Client: The target is a DUF3859 domain-containing protein from Streptomyces: MEVPIVAAFGGRMWNGMMTREIVLAPNTQVNRPIGSFSVIHVHAPREQAATVRLSVESAGEEARHSLTVGDVFSVQDQRWKFDRIVDLYSPTGDWTVVLARVE

The starting minibinder is: NLLPAENEQSPGYAERRERLVDEVKAEFKRKYGKDVPATELYVLLNAVLSLKREGVTDDDEIIEIGVEIAKRQANLSAEDAERIVKMILSRLQ

Backbone model:
């Protein structure tokens, strides 16, 4: 028996939030039915908004997006948002990029 | 190409990563007839660059780790992952 909503870092267990977020670490890919997601690069100059260059492979085609926090992009008929970066300035490069589905 | 020694905040860094992946994708298709999704190539490129930044200099060790990452993170055979990591390494010299 499994608790299907127990999940996520940070102890958040409501509304199946893990299925509505994609968390990308520097050397990971996340695969969903709509597509595959990878971070190409995070550009984070001091005192400026960070920019994420994102690769999305969907329906056999790659799209690349340059995003700042809050930017929305489409994958097929879904809308996704660059929600936040966690640990952006980690000296070990341990940042994660969080994408959230827009409802 | 200067990706391993390059300041990751320098202008155009993302574009150089994209070019390297485009080249590997094209070479892999030319040599083996497969069109590897770009997202899988970025997983392996990022892993290789992270290992080099951590001081791993032995290419055989980088290949071995990249194959393990591919088994967990990408839909690639061990043989194809090894081929891809080798192509990446040759372009980072």
């Amino acid at each position: 028996m499994e608790v299907p909503i127990v999940a996520a870092f940070g102890g958040r267990m409501w509304n199946g939030m893990m299925t509505r977020e994609i968390v990308l670490a520097p050397n990971t890919q996340v695969n969903r039915p709509i597509g595959s997601f990878s971070v190409i690069h995070v550009h984070a100059p001091r005192e400026q908004a960070a920019t994420v260059r994102l690769s999305v492979e969907s329906a056999g085609e790659e799209a690349r997006h340059s995003l700042t926090v809050g930017d929305v992009f489409s994958v097929q008929d879904q809308r996704w948002k660059f929600d936040r970066i966690v640990d952006l300035y980690s000296p070990t490069g341990d940042w994660t990029v969080v994408l959230a589905r827009v409802e | 190409n200067l990706l391993p020694a390059e300041n990751e905040q320098s202008p155009g860094y993302a574009e150089r990563r994209e070019r390297l992946v485009d080249e590997v994708k094209a070479e892999f298709k030319r040599k083996y007839g497969k069109d590897v999704p770009a997202t899988e190539l970025y997983v392996l490129l990022n892993a290789v660059l992270s290992l080099k930044r951590e001081g791993v200099t032995d290419d055989d060790e980088i290949i071995e780790i990249g194959v393990e990452i591919a088994k967990r993170q990408a839909n690639l055979s061990a043989e194809d992952a090894e081929r891809i990591v080798k192509m990446i390494l040759s372009r980072l010299q």

Consultant: All structures and binding effects here are inferred by computation, not observed.

Client: What does threonine in place of Val43, in the binder's second helix, do?

Consultant: Computed binding goes down. Val43 rests against the target's Thr28 and Gln29, whereas the mutant cannot be placed reliably. Threonine is about valine's size but trades a methyl for a hydroxyl, which suggests that this spot prefers a nonpolar surface.

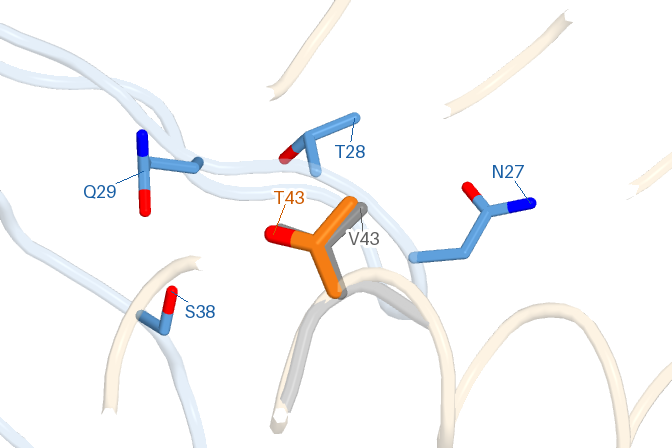
Threonine (orange) in place of Val43 (gray), laid onto the parent's pose, with target residues Asn27, Thr28, Gln29 and Ser38 in blue. The close-ups each come from a single predicted structure, whose polar contacts are dashed; the discussion ignores those that don't recur across predictions.

Client: And histidine in place of Thr39, in the same helix?

Consultant: That mutant is less likely to bind, by the model. Thr39 hydrogen-bonds to the target's Gln29 and nestles against strand residues Ser36, Phe37, Ser38, Ser55 and Val56. Histidine yields no dependable pose, perhaps because its ring is too bulky for such close surroundings.

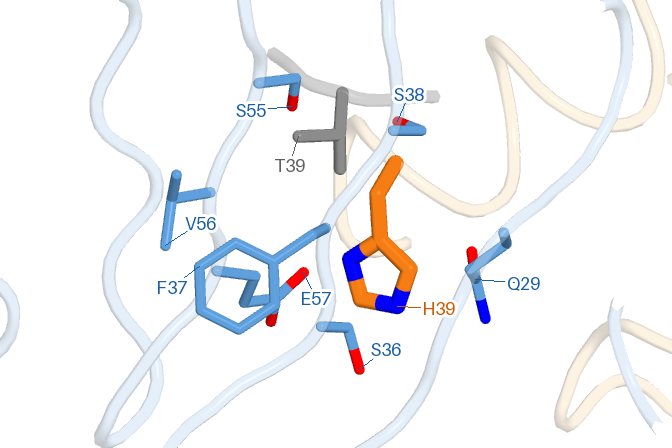
Histidine in place of Thr39, with target residues including Gln29, Ser38 and Ser55.

Client: What about leucine in place of Asn46, further along that helix?

Consultant: It is predicted to be harmful. Asn46 lies against the target's Asn27 and hydrogen-bonds to the backbone of its Pro26 and Val39. Leucine's side chain cannot make those bonds, a plausible cause, though the mutant's placement is uncertain.

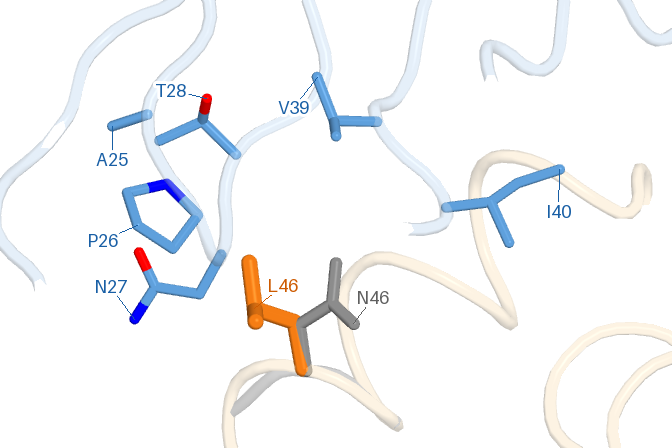
Leucine in place of Asn46, laid onto the parent's pose, with the target's Pro26, Asn27 and Val39.

Client: How does methionine in place of Val43 fare?

Consultant: Computed binding goes up, and this mutant becomes the parent sequence. Methionine touches the same target residues as valine, Thr28 and Gln29, while the binder's Glu40 loses a backbone hydrogen bond to Gln29. The contacts alone don't explain the gain; a longer, flexible nonpolar chain may simply fit this target loop better.

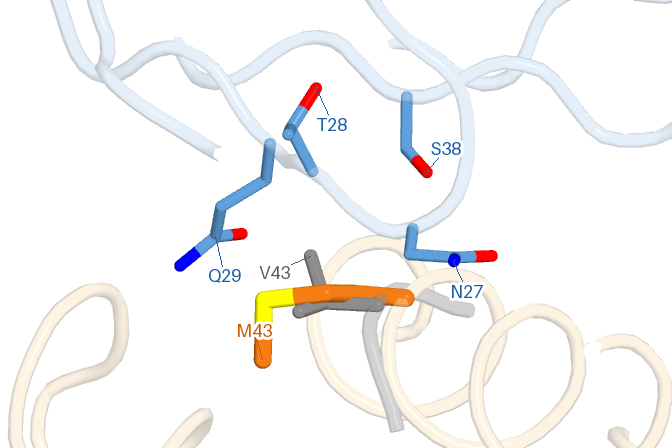
Methionine in place of Val43, with the target's Thr28 and Gln29.

Client: What happens with leucine in place of Tyr42, also in the second helix?

Consultant: Computed binding goes down sharply. Tyr42 sits against the target's Ile40 and Ser55, and with leucine the model finds no convincing arrangement. A shorter, branched side chain probably cannot cover these strands as a flat ring does.

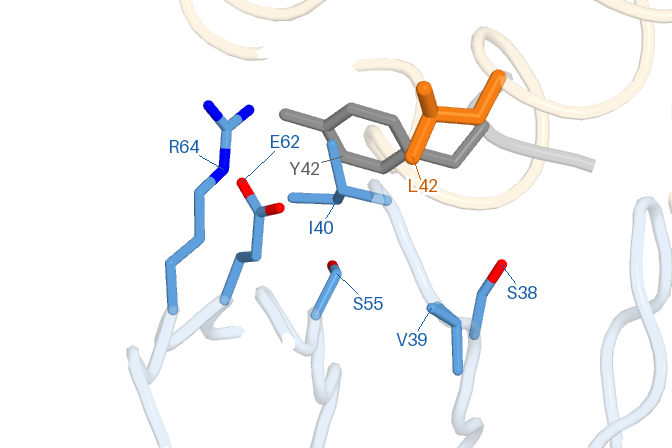
Leucine in place of Tyr42, with the target's Ile40, Ser55 and Arg64.

Client: And phenylalanine in place of Tyr42?

Consultant: This mutant is far more likely to bind, by the model, and the change joins Met43 in the parent sequence. The ring still meets the target's Ile40 and Ser55 and now reaches Arg64. The binder's Thr39 gains a backbone hydrogen bond to target Ser38 and contact with Glu57, and its Glu40 regains the bond to target Gln29. Binder Asp22 is no longer near the like charge of target Glu62, although binder Ala38 loses its backbone bond to Glu57. Keeping the ring without its hydroxyl seems to let the binder settle better.

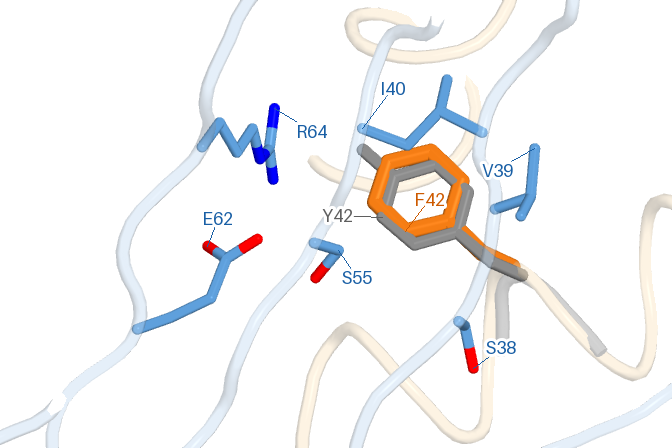
Phenylalanine in place of Tyr42, with the target's Ile40, Ser55 and Arg64.

Client: What about aspartate in place of Ala38, at the start of the second helix?

Consultant: It is predicted to be very harmful. Ala38 touches the target's Glu62, with Glu57 nearby. The mutant has no trustworthy pose, but a larger, negative side chain would likely be repelled by those acidic residues.

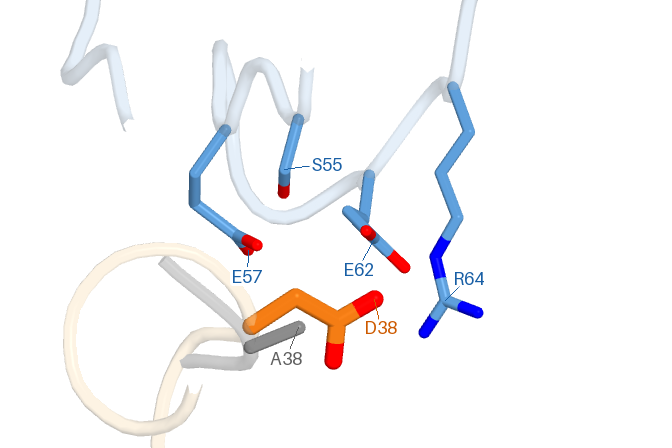
Aspartate in place of Ala38, laid onto the parent's pose, with the target's Glu57 and Glu62.

Client: What does glutamate in place of Asp22, in the first helix, do?

Consultant: Computed binding goes down a long way. Both residues form a salt bridge with the target's Arg64, and the only contact lost is between binder Thr39 and target Phe37. That hardly explains so large a drop, though the extra length might shift the binder's seating.

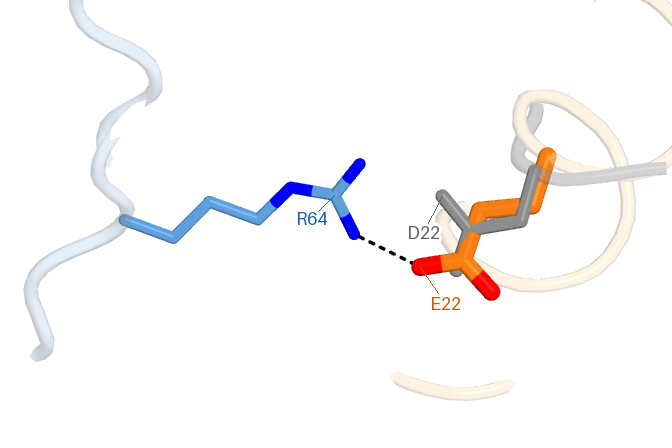
Glutamate in place of Asp22, with the target's Arg64.

Client: And glutamate in place of Gln9, in the loop before the first helix?

Consultant: It is predicted to be harmless, with no real gain, so the parent sequence stays. Gln9 lies against the target's His43 and Ala44 and hydrogen-bonds to both. Glutamate makes only a backbone bond to His43, and binder Glu8 loses its backbone bond to target His41. These loop contacts apparently contribute little.

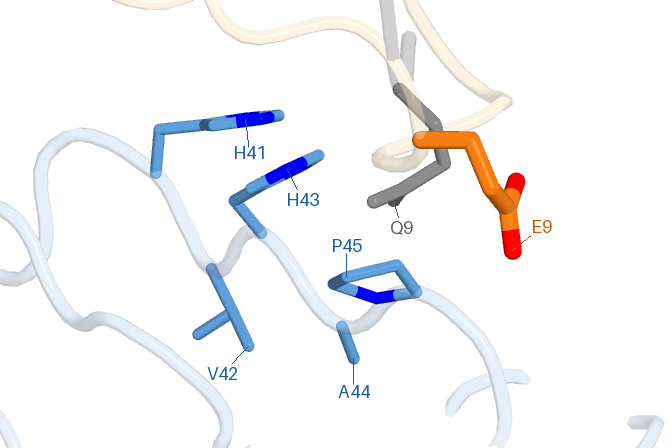
Glutamate in place of Gln9, with the target's His41, His43 and Ala44.

Client: How does tryptophan in place of Glu18, in the first helix, fare?

Consultant: By the model, the mutant is much less likely to bind. Glu18 touches the target's Ile40, Arg53 and Arg64, forming salt bridges with both arginines. Tryptophan touches the same residues but carries no charge, so the pairing of charges is probably what matters here.

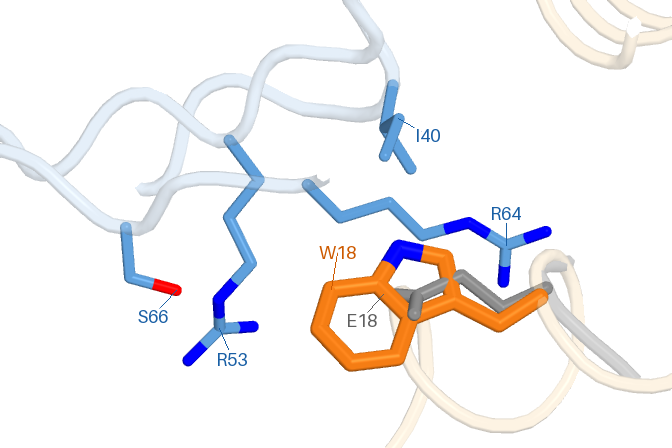
Tryptophan in place of Glu18, with the parent laid onto the new pose beside the target's Ile40, Arg53 and Arg64.

Client: What about glutamate in place of Met43?

Consultant: Computed binding goes down steeply. Methionine covers the target's Thr28 and Gln29, while the glutamate mutant cannot be positioned with confidence. Shielding a charge from water is costly, and these neutral residues presumably offer little in return.

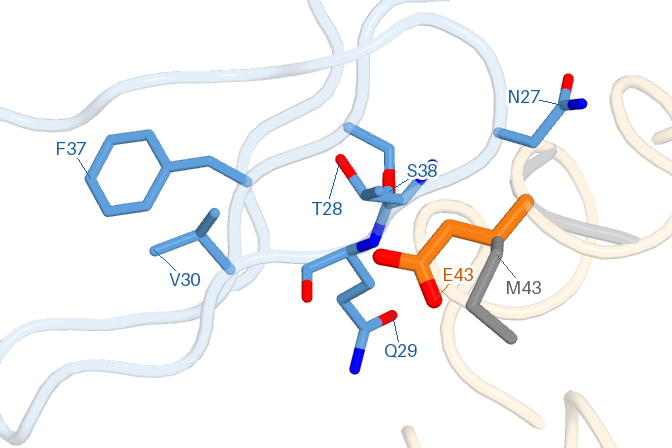
Glutamate in place of Met43, laid onto the parent's pose, with the target's Thr28 and Gln29.

Client: And histidine in place of Asn46?

Consultant: The change is predicted to be harmful. Histidine keeps the contact with target Asn27 and the bond to Val39's backbone, but only leans on Pro26, where asparagine makes a hydrogen bond. Binder Thr39 also loses its backbone bond to target Ser38 and contact with Glu57, and binder Gln73 loses a bond to the backbone of target Gln29. As with leucine, the result suggests a need for asparagine's compact amide.

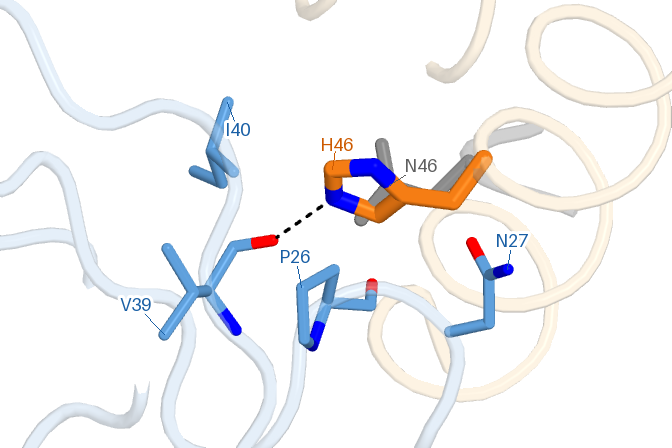
Histidine in place of Asn46, with the target's Pro26, Asn27 and Val39.

Client: What happens with lysine in place of Met43?

Consultant: That mutant is far less likely to bind, by the model. Methionine's fit against target Thr28 and Gln29 gives way to an uncertain pose. Since both signs of charge fare badly, the likely problem is putting any charge there.

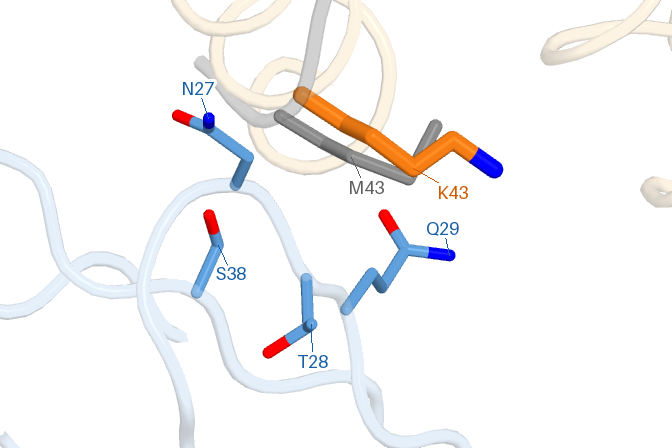
Lysine in place of Met43, with the target's Thr28 and Gln29.

Client: What about threonine in place of Glu40, in the second helix?

Consultant: Computed binding goes up greatly, and the parent sequence now carries Thr40 alongside Phe42 and Met43. Glutamate bonds to the target's Gln29 only through its backbone. Threonine keeps that bond and adds one from its side chain, so a hydroxyl held close to the helix appears well placed for Gln29's amide.

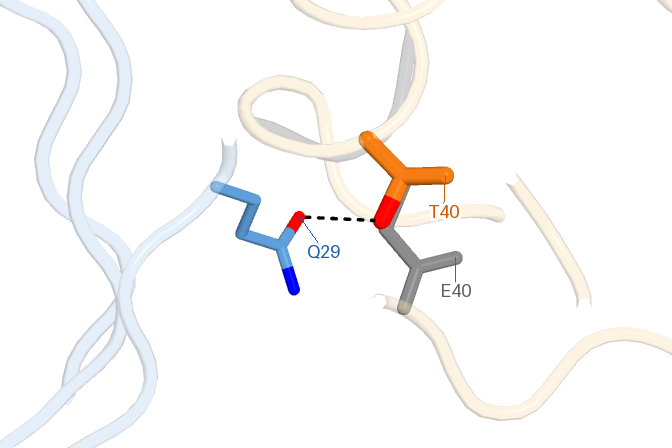
Threonine in place of Glu40, with the target's Gln29.

Client: And serine in place of Gln9?

Consultant: Computed binding stays about level, and the change is not kept. The shorter serine only grazes the target's His43, giving up glutamine's hydrogen bonds to His43 and the Ala44 backbone. Together with the glutamate mutant, this implies that those bonds are dispensable.

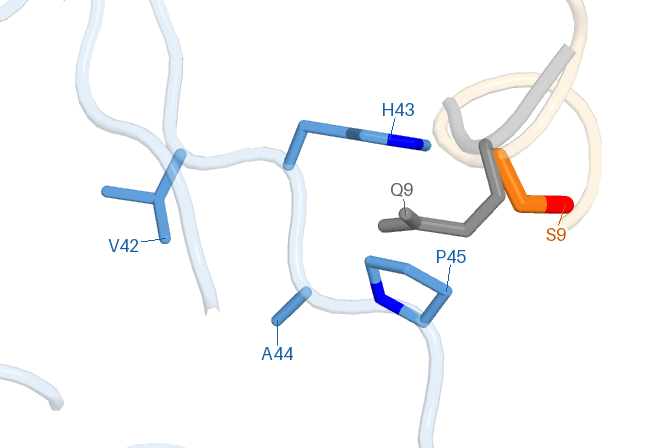
Serine in place of Gln9, with the target's His43 and Ala44.

Client: What does leucine in place of Gln73, in the third helix, do?

Consultant: Computed binding goes down. Gln73 bonds through its backbone to the target's Gln29 and Asn31, and through its side chain to Gln29's backbone. Leucine retains only the Asn31 bond. A new hydrogen bond from binder Ser50 to target Asn27 seemingly fails to make up for the lost hold on Gln29.

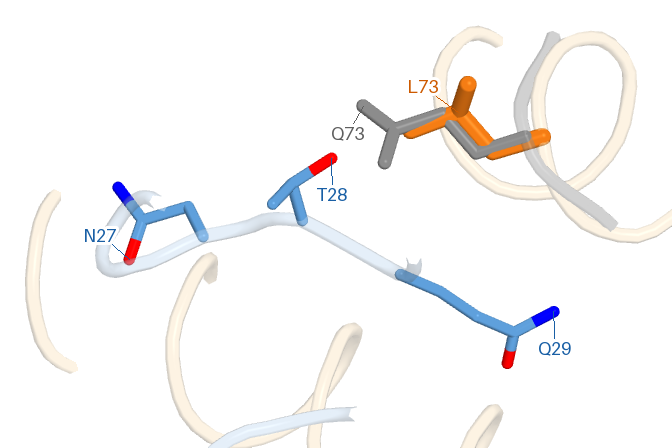
Leucine in place of Gln73, with the target's Asn27, Thr28 and Gln29.

Client: How does glutamine in place of Thr39 fare?

Consultant: It is predicted to be strongly harmful. On the target, glutamine gains a hydrogen bond to Glu57 and contact with Ser36, but loses threonine's hydrogen bond to Gln29 and its fit against Phe37, Ser55 and Val56. Binder Gln73 also loses its backbone bond to Gln29. Like histidine, glutamine is probably too large to tuck in here.

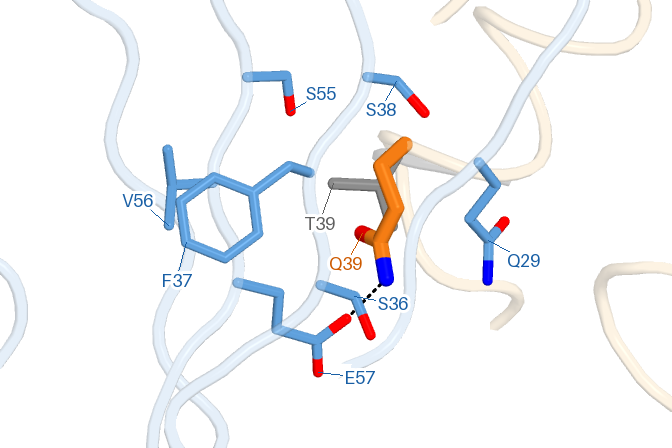
Glutamine in place of Thr39, with the target's Gln29, Phe37, Ser55, Val56 and Glu57.

Client: And glutamine in place of Met43?

Consultant: Computed binding goes down markedly. Glutamine still touches target Thr28 and Gln29, and adds hydrogen bonds to Gln29 and the Asn27 backbone. However, binder Thr39 and Thr40 lose their backbone bonds to target Ser38 and Gln29, respectively, and Thr39 trades contact with target Glu57 for Ser36. The new bonds may pull the helix out of position, and the result fits a nonpolar preference at this spot.

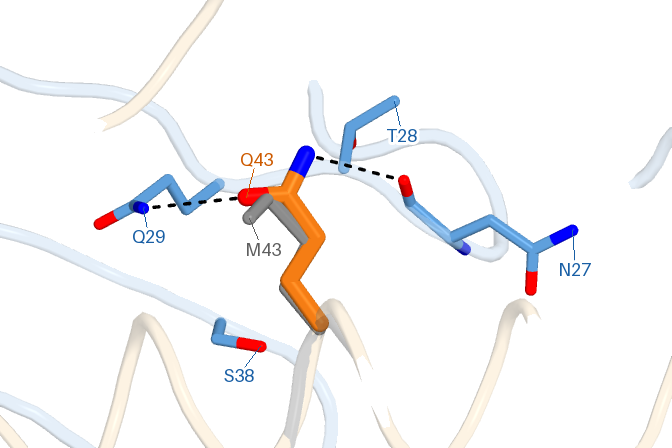
Glutamine in place of Met43, with the target's Asn27, Thr28, Gln29 and Ser38.

Client: What about serine in place of Ala74, in the loop after the third helix?

Consultant: The change is predicted to be harmless but no help, and is not kept. Either residue only brushes the target's Gln29, and binder Thr39 picks up a contact with target Ser36. Position 74 is probably too peripheral for an added hydroxyl to matter.

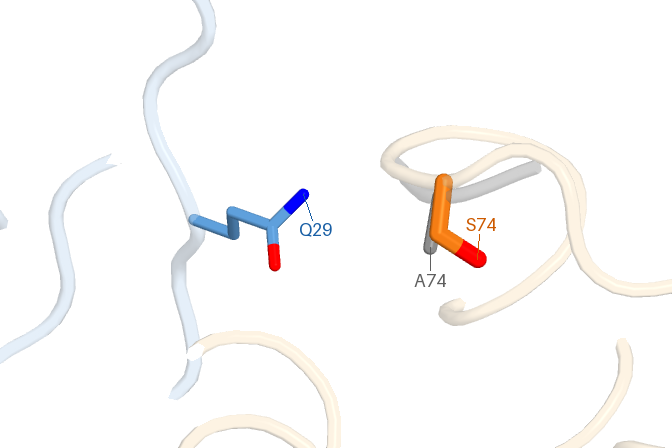
Serine in place of Ala74, with the target's Gln29.

Client: Which design comes out best overall?

Consultant: The one with Thr40, Phe42 and Met43. Its computed binding is far above that of the starting design, and its interface is predicted with confidence.

Its sequence is: NLLPAENEQSPGYAERRERLVDEVKAEFKRKYGKDVPATTLFMLLNAVLSLKREGVTDDDEIIEIGVEIAKRQANLSAEDAERIVKMILSRLQ

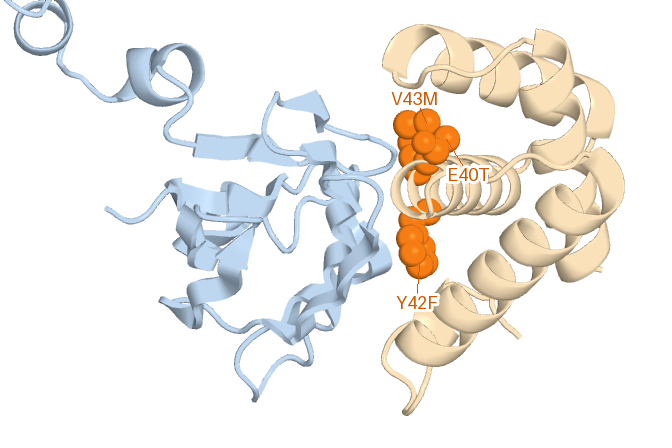
The whole final complex, with the target pale blue, the binder pale orange and the side chains that differ from the start as orange spheres.

Client: So what does this target want from a binder?

Consultant: The predictions favor a second helix fitted closely to the target's strands and its loop from Asn27 to Gln29. On the binder, that means small Ala38, compact Thr39 and Thr40 hydrogen-bonding to target Gln29, an aromatic ring without a hydroxyl at 42, flexible nonpolar Met43, and Asn46 bonding to the target's backbone. They also favor support from the other helices: Glu18 paired with target Arg53 and Arg64, the short Asp22 paired with Arg64, and Gln73 holding target Gln29. Binder positions 9 and 74 tolerate the changes tried.

By the model, the things to avoid on the binder are a negative charge at 38, larger side chains at 39, losing the ring at 42, polar or charged residues at 43, replacing the amides at 46 and 73, swapping the charge at 18 for bulk, and lengthening the acid at 22.